Substitutions in a nanobody designed against an Hpt domain-containing protein

The target was an Hpt domain-containing protein from Breoghania sp., with the sequence: MSQTEQATWNDLYETLRAKYLKAMPERLETLEAMLREIEHCEDPGLLREDLTFHAHKIVGSGKTYGFDAISAQARRLEDALRDFSLTLDEATRPAGALIKECRKVISSGPTG

The starting nanobody, numbered sequentially rather than by an antibody scheme, was: EVQLVESGGGLVQAGGSLRLSCVASGIDIDNYYLAWYRQPPGNERDWVATIMRHMPHYADSVKGRFTVSRDNAKNTLYLQMNSLEPEDTATYYCWDEDENIWGQGTLVTVSS

Here is the predicted structure of the unmutated complex.
Amino acid sequence: MSQTEQATWNDLYETLRAKYLKAMPERLETLEAMLREIEHCEDPGLLREDLTFHAHKIVGSGKTYGFDAISAQARRLEDALRDFSLTLDEATRPAGALIKECRKVISSGPTG
Amino acid sequence: EVQLVESGGGLVQAGGSLRLSCVASGIDIDNYYLAWYRQPPGNERDWVATIMRHMPHYADSVKGRFTVSRDNAKNTLYLQMNSLEPEDTATYYCWDEDENIWGQGTLVTVSS
Repeated sequence: MSQTEQATWNDLYETLRAKYLKAMPERLETLEAMLREIEHCEDPGLLREDLTFHAHKIVGSGKTYGFDAISAQARRLEDALRDFSLTLDEATRPAGALIKECRKVISSGPTG
Repeated sequence: EVQLVESGGGLVQAGGSLRLSCVASGIDIDNYYLAWYRQPPGNERDWVATIMRHMPHYADSVKGRFTVSRDNAKNTLYLQMNSLEPEDTATYYCWDEDENIWGQGTLVTVSS
């Protein structure tokens, strides 16, 4: 593979990673909105399913784009949400660590 | 190729109602996280509402006045806006979280 081809692949990865990071504030808003509904939602089972799917997506995408800490915290949240011996309040406790990691990434911006 | 096209914006008096549409192509709207955002003149984009797999979620500022829904047969996301106020004046955008794709926007102007 030529040096030019390697540079093209690096540029694509950085472009996709930057695009993923640019959407992180909206992704975090989605999570926080669902968490605010826990005490007032009429159907906590459906809310739990939505939270589980959202966490699952973050696990995969975080790993893909090299945000390993975000992926790891999303995994902890997803695992808790799939543990039906936990109440919804108990299952969402790991969300705080995920939020913290997302905020760190947002405030740091894209670094090489 | 995924495309989102918003429509239904216009000029309306305070207290009035509008229904915005976001027609999707290239995706099955039933399986995607879609959101409404708005950008007031001279300001940053603000989250308005998200429809998940099971239930909608709203920003506090629009809760009880705005309703998001979808029509799978038309592959269309709707935003019903009631009791509009001048502060609701903005360009409204539809957003696909999975693809990080935005529509072109539709302008809503609420006159006093």

All structures and binding effects described here were predicted by computation, and none was measured.

Step 1. With the binder's tyrosine 33 changed to phenylalanine and asparagine 100 to aspartate, affinity was predicted to increase. In CDR1, Phe33 lost the tyrosine's hydrogen bond to the backbone of target Asp50, but kept its packing against target Phe53 and His54 and added Thr30. In CDR3, Asp100 stayed against target Lys19, where a negative charge may be welcome, and left Ala23. The binder's Glu97 also gained a hydrogen bond to target His54. Neither substitution could be credited alone, and the pair became the parent sequence.

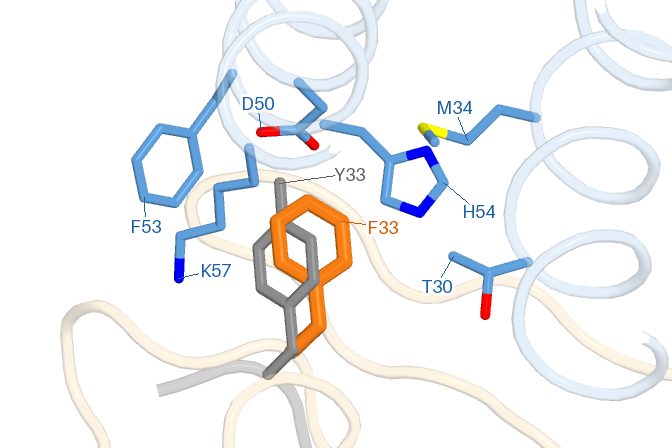
Tyrosine 33 to phenylalanine, with the old side chain in gray, the new in orange, and target residues including Thr30, Phe53 and His54 in blue. The close-ups each come from a single predicted structure, whose polar contacts are dashed; the discussion ignores those that don't recur across predictions.

Step 2. Substituting CDR2 arginine 53 to isoleucine gave weaker computed binding, and the parent was kept. Both residues lay against target Phe53, and isoleucine added a backbone hydrogen bond to Asp50. However, the binder's Trp95 and Glu97 lost contacts with target Arg27 and Thr30, respectively, suggesting a small shift across the interface.

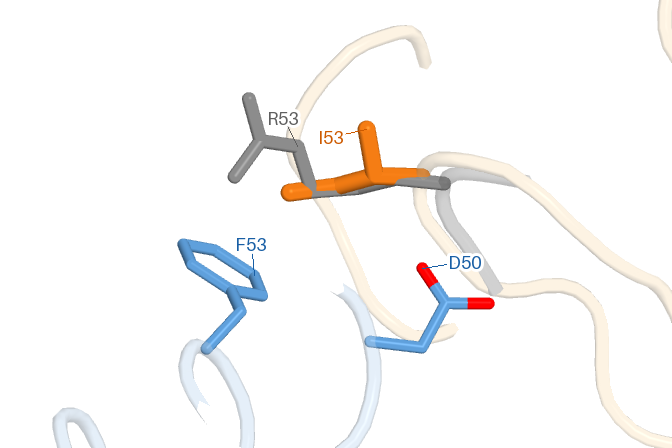
Arginine 53 to isoleucine, beside target Asp50 and Phe53.

Step 3. The arginine 53 to proline variant was also a weaker predicted binder than the parent, and was discarded. Proline still met target Phe53, but the same CDR3 contacts disappeared. Arginine's long, positive side chain may have suited this acidic neighborhood better than a compact, nonpolar one.

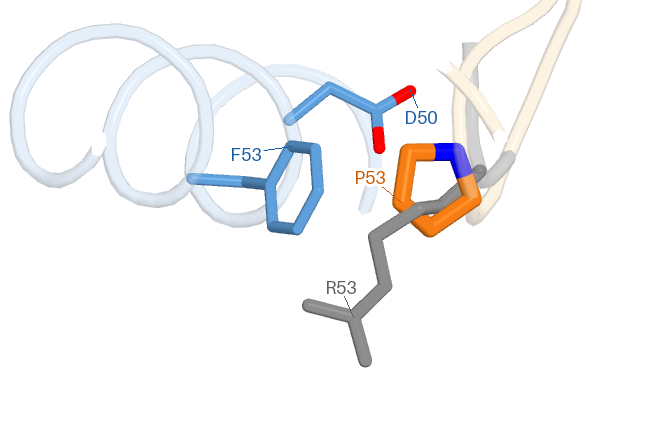
Arginine 53 to proline, with target Asp50 and Phe53.

Step 4. On substitution of CDR1 tyrosine 32 to glutamate, predicted affinity rose greatly, and the variant became the parent sequence. Both side chains only grazed target Lys57, so the contacts did not explain the gain. Attraction between glutamate and that lysine at a distance was one possibility.

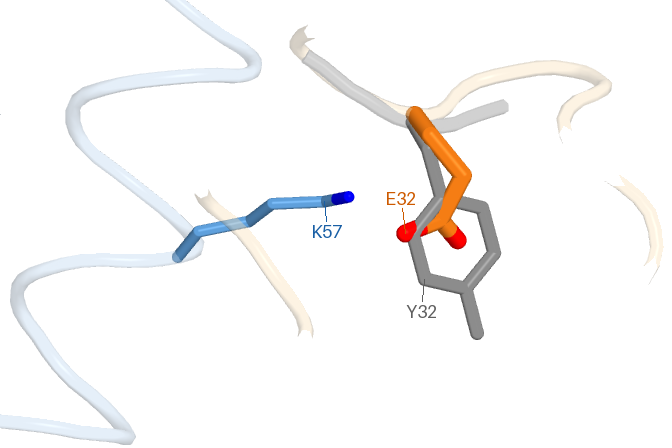
Tyrosine 32 to glutamate, near target Lys57.

Step 5. Computed binding was essentially unaltered for CDR1 asparagine 31 to aspartate, which was not adopted. The backbone hydrogen bond to target Lys57 survived, while packing against Phe53 was lost, apparently at little cost.

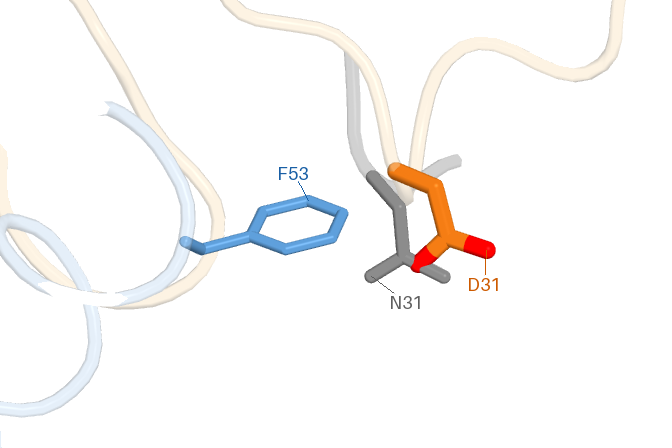
Asparagine 31 to aspartate, with target Phe53.

Step 6. The variant combining asparagine 31 to glutamate with CDR3 aspartate 98 to glutamate was a much weaker predicted binder, and the parent stood. Glu31 lost the backbone hydrogen bond to target Lys57 and scarcely reached Phe53, whereas Glu98 preserved the aspartate's packing and salt bridge with Lys57. The visible loss lay at position 31, but either longer side chain could have been responsible.

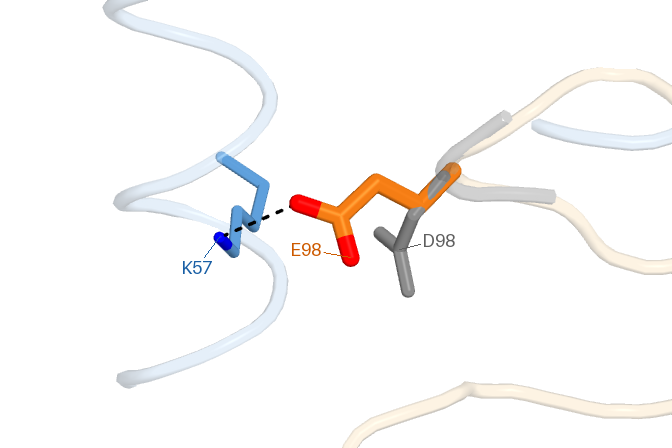
Aspartate 98 to glutamate, beside target Lys57.

Step 7. With CDR2 methionine 52 changed to leucine, affinity was expected to stay about level, and methionine was retained. Leucine rested against target Met34 and Asp50 just as methionine had, suggesting that either medium-sized hydrophobic side chain could fill this space.

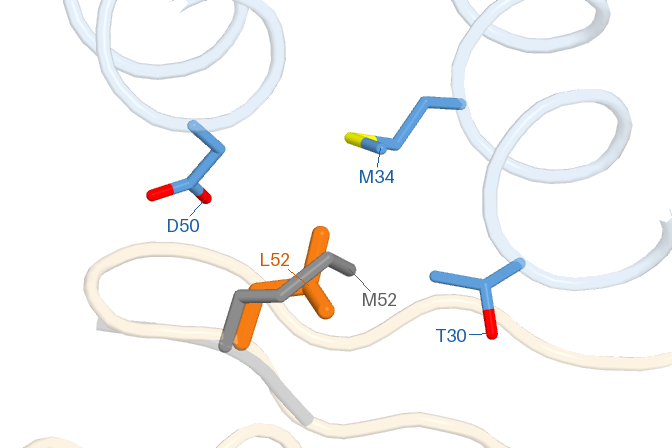
Methionine 52 to leucine, among target Thr30, Met34 and Asp50.

Step 8. Arginine 53 to lysine together with CDR2 methionine 55 to phenylalanine gave much weaker computed binding, and both were dropped. Lysine kept the contact with target Phe53. Phe55 still touched target Leu47, but lost Leu46 and the backbone hydrogen bond to Asp50, while the binder's Asp100 lost its bonds to target Lys19 and Arg27. The rigid ring may have displaced the loop, although the lysine could have contributed.

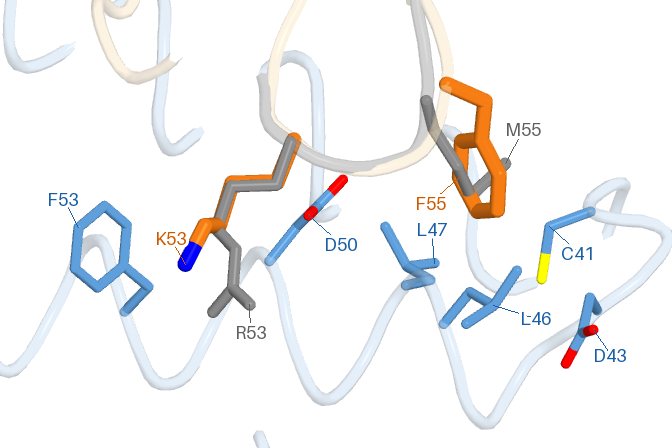
Methionine 55 to phenylalanine and arginine 53 to lysine, with target residues including Leu46, Leu47, Asp50 and Phe53.

Step 9. The variant pairing asparagine 31 to tyrosine with aspartate 98 to glutamate was predicted to bind far more weakly than the parent, and was set aside. Tyr31 made no lasting target contact, and Glu98 lost its salt bridge to target Lys57. New salt bridges from the binder's Glu97 to target Arg27 and Lys57 evidently did not compensate. Glu98 was shared with step 6, but both variants also enlarged residue 31, leaving the cause unresolved.

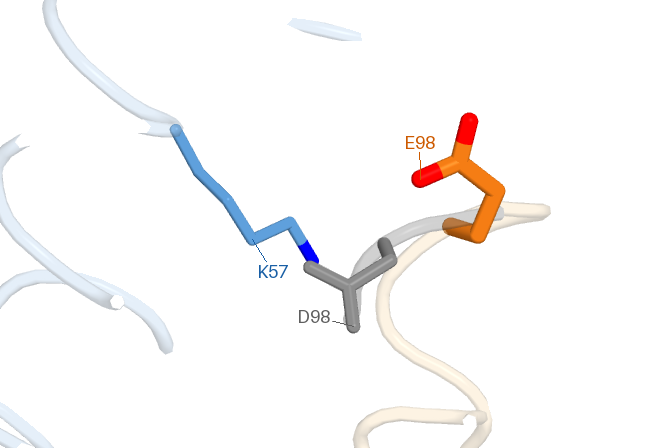
Aspartate 98 to glutamate, shown with target Lys57.

Step 10. On substitution of CDR2 histidine 57 to leucine, predicted affinity increased, and this became the parent sequence. Leucine kept the histidine's packing against target Met34 and Glu37 and extended it to Ala33. The binder's Arg53 gained a backbone hydrogen bond to target Asp50, while Asn31 lost its own to Lys57. A nonpolar side chain probably matched the alanine and methionine surface better than a polar ring.

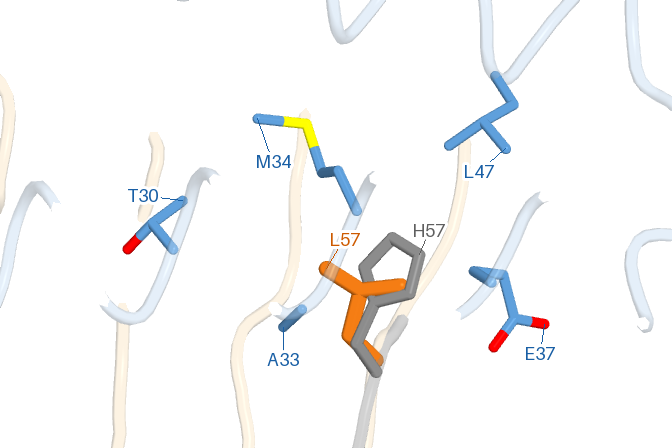
Histidine 57 to leucine, with target residues including Ala33, Met34 and Glu37.

Step 11. Computed binding was about the same for arginine 53 to proline combined with methionine 55 to threonine, so the parent was kept. Proline held on to target Phe53 but lacked the backbone hydrogen bond to Asp50. Thr55 lost target Cys41, kept Leu47 and the backbone bond to Asp50, and added a side-chain hydrogen bond to that aspartate. This bond may have offset the proline penalty of step 3, though the parent had since changed.

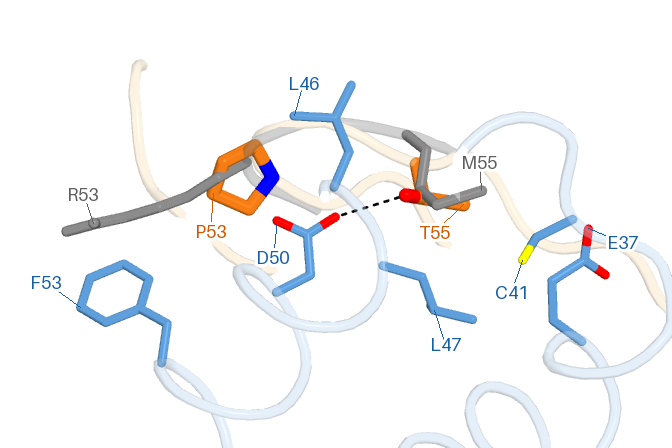
Methionine 55 to threonine and arginine 53 to proline, with target residues including Cys41, Leu47, Asp50 and Phe53.

Step 12. The CDR2 histidine 54 to methionine variant differed little from the parent in predicted binding, and was not carried forward. Methionine replaced a hydrogen bond to target Glu49 with packing, and preserved the contacts with Leu46 and Asp50, including the backbone hydrogen bond. The histidine ring therefore seemed dispensable.

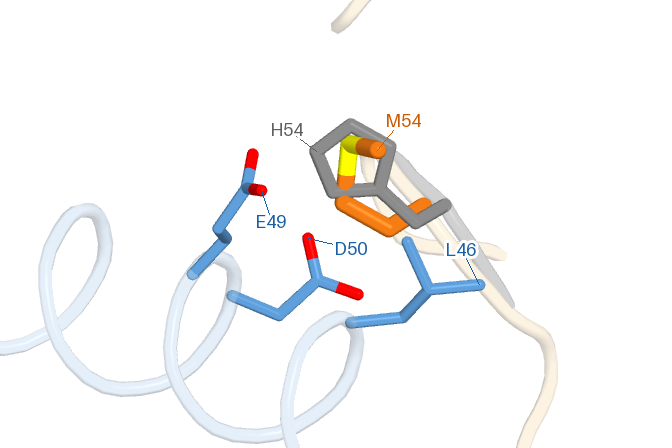
Histidine 54 to methionine, against target Leu46, Glu49 and Asp50.

Step 13. With phenylalanine 33 changed to threonine, affinity was expected to hold roughly steady, and phenylalanine remained. The ring had covered target Thr30, Met34, Asp50, Phe53 and His54, whereas threonine only hydrogen-bonded to Lys57. That bond and others formed nearby may have compensated, but the contacts did not readily explain why losing so much packing mattered so little.

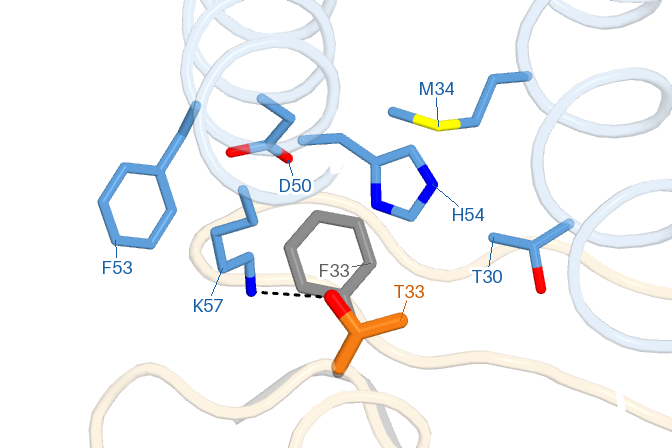
Phenylalanine 33 to threonine, with target residues including Phe53, His54 and Lys57.

Step 14. Leucine 57 to lysine together with CDR3 glutamate 97 to asparagine gave far weaker computed binding, and neither was kept. The complex could not be modelled reliably, so the new contacts were unknown. Leu57 had covered target Ala33, Met34 and Glu37, while Glu97 had lain against target Arg27 and hydrogen-bonded to Thr30 and His54. Adding a charge at the first site or removing one at the second could each have been disruptive.

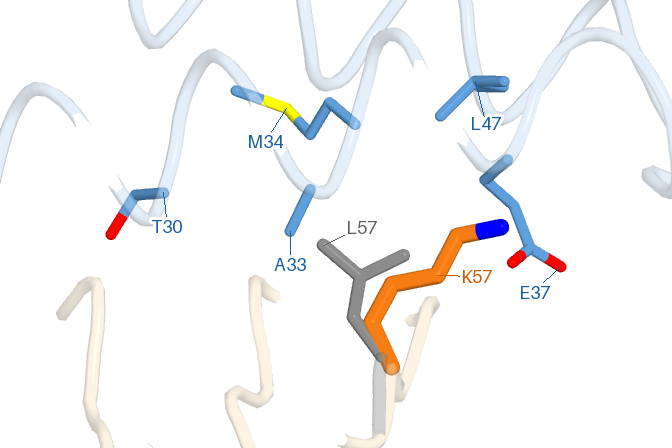
Leucine 57 to lysine, laid onto the parent's pose, with target residues including Ala33, Met34 and Glu37.

Step 15. The CDR3 tryptophan 95 to valine variant was a weaker predicted binder, and the parent was retained. Tryptophan had packed against target Glu26 and Arg27, whereas valine made no persistent contact. The binder's Glu97 also lost packing against target Arg27 and Thr30 and its hydrogen bond to His54. The large ring probably both covered the helix and positioned its neighbor.

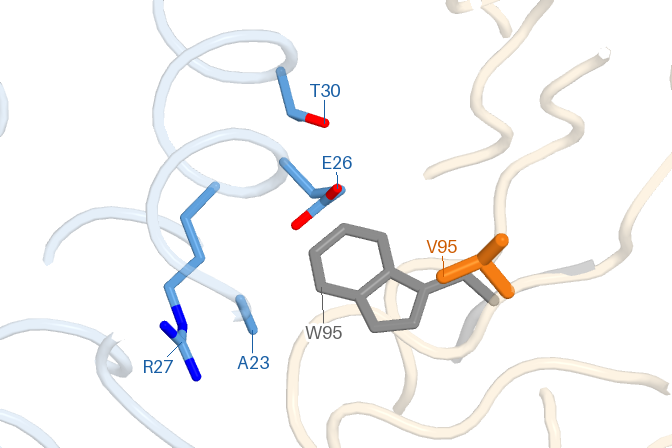
Tryptophan 95 to valine, with target Ala23, Glu26, Arg27 and Thr30.

Step 16. On substitution of aspartate 98 to glycine, predicted affinity hardly moved, and aspartate was kept. In this parent the aspartate touched target Lys57 without a salt bridge. Glycine gave up that contact, which apparently contributed little.

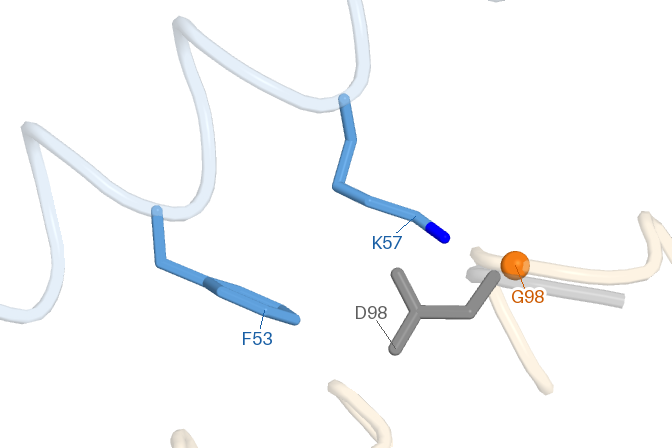
Aspartate 98 to glycine, near target Phe53 and Lys57.

Step 17. Computed binding was much weaker for phenylalanine 33 to alanine combined with leucine 57 to glycine, and the pair was discarded. Ala33 of the binder retained none of the ring's packing, and Gly57 left target Ala33 and Met34, only brushing Glu37. Because threonine had been tolerated at position 33, the loss of leucine was a plausible cause, but alanine also lacked threonine's hydrogen bond, and the two effects were not separated.

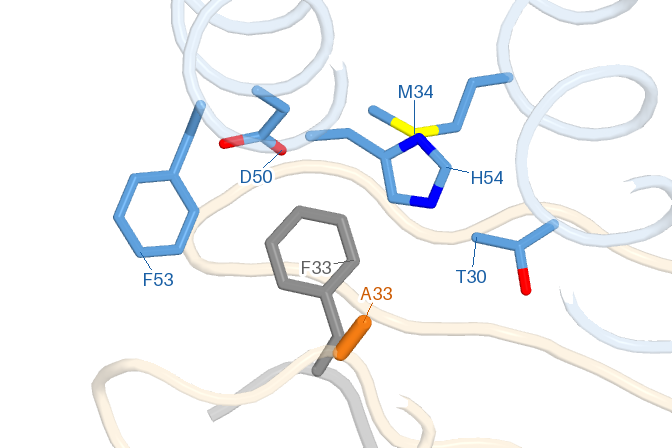
Phenylalanine 33 to alanine, with target Thr30, Met34, Asp50, Phe53 and His54.

Step 18. The asparagine 31 to valine variant was comparable to the parent in predicted binding, and was not adopted. Asparagine now only skimmed target Phe53, and valine skimmed Phe53 and Lys57, consistent with a peripheral position.

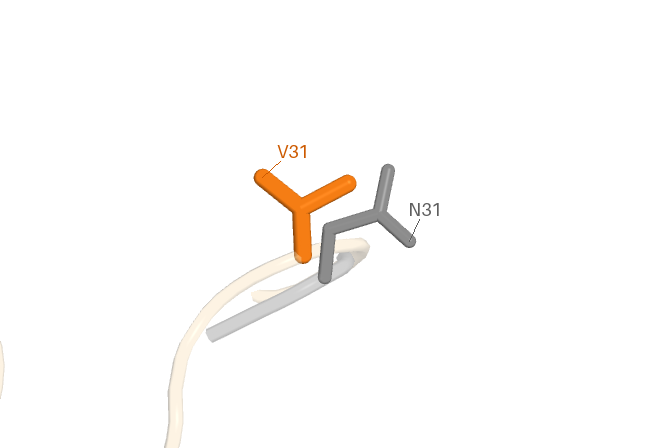
Asparagine 31 to valine, with no target residue close enough to be drawn.

The best design was the parent established in step 10, carrying Glu32, Phe33, Leu57 and Asp100. It was predicted to bind far more strongly than the starting nanobody, with a confidently modelled interface. Its sequence was: EVQLVESGGGLVQAGGSLRLSCVASGIDIDNEFLAWYRQPPGNERDWVATIMRHMPLYADSVKGRFTVSRDNAKNTLYLQMNSLEPEDTATYYCWDEDEDIWGQGTLVTVSS

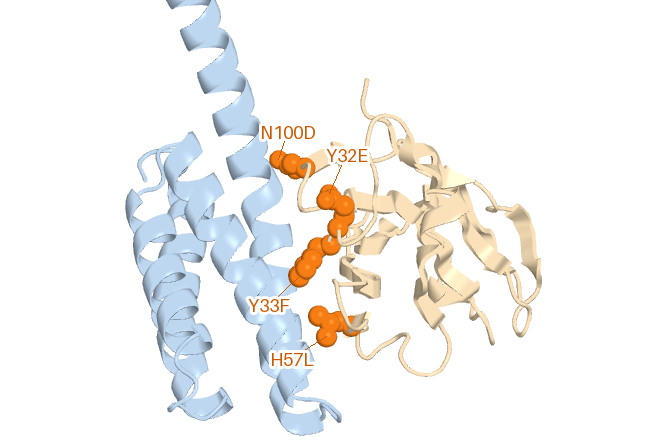
The final complex, with the target in pale blue, the binder in pale orange and the substituted side chains as orange spheres.

Overall, the predictions favored hydrophobic cover for target Ala33 and Met34, from binder Leu57 and a methionine or leucine at 52, together with CDR2 backbone hydrogen bonds to target Asp50. Arginine was preferred at binder position 53, against target Phe53. Target Glu26 and Arg27 called for a large side chain, the binder's Trp95, with framework Tyr37, Trp47 and Trp102 packing along the same helix. Acidic binder residues faced the target's basic ones: Glu97 and Asp100 lay at Arg27 and Lys19, and Glu32, which brought the largest predicted gain, lay near Lys57. Binder positions 33, 54 and 98 each tolerated a quite different residue, and position 31 accepted small ones.

The predictions argued against shrinking binder Trp95 or placing isoleucine or proline alone at 53. They also disfavored, though only as pairs, a larger residue 31 with Glu98, Lys53 with Phe55, Lys57 with Asn97, and Ala33 with Gly57 in the binder.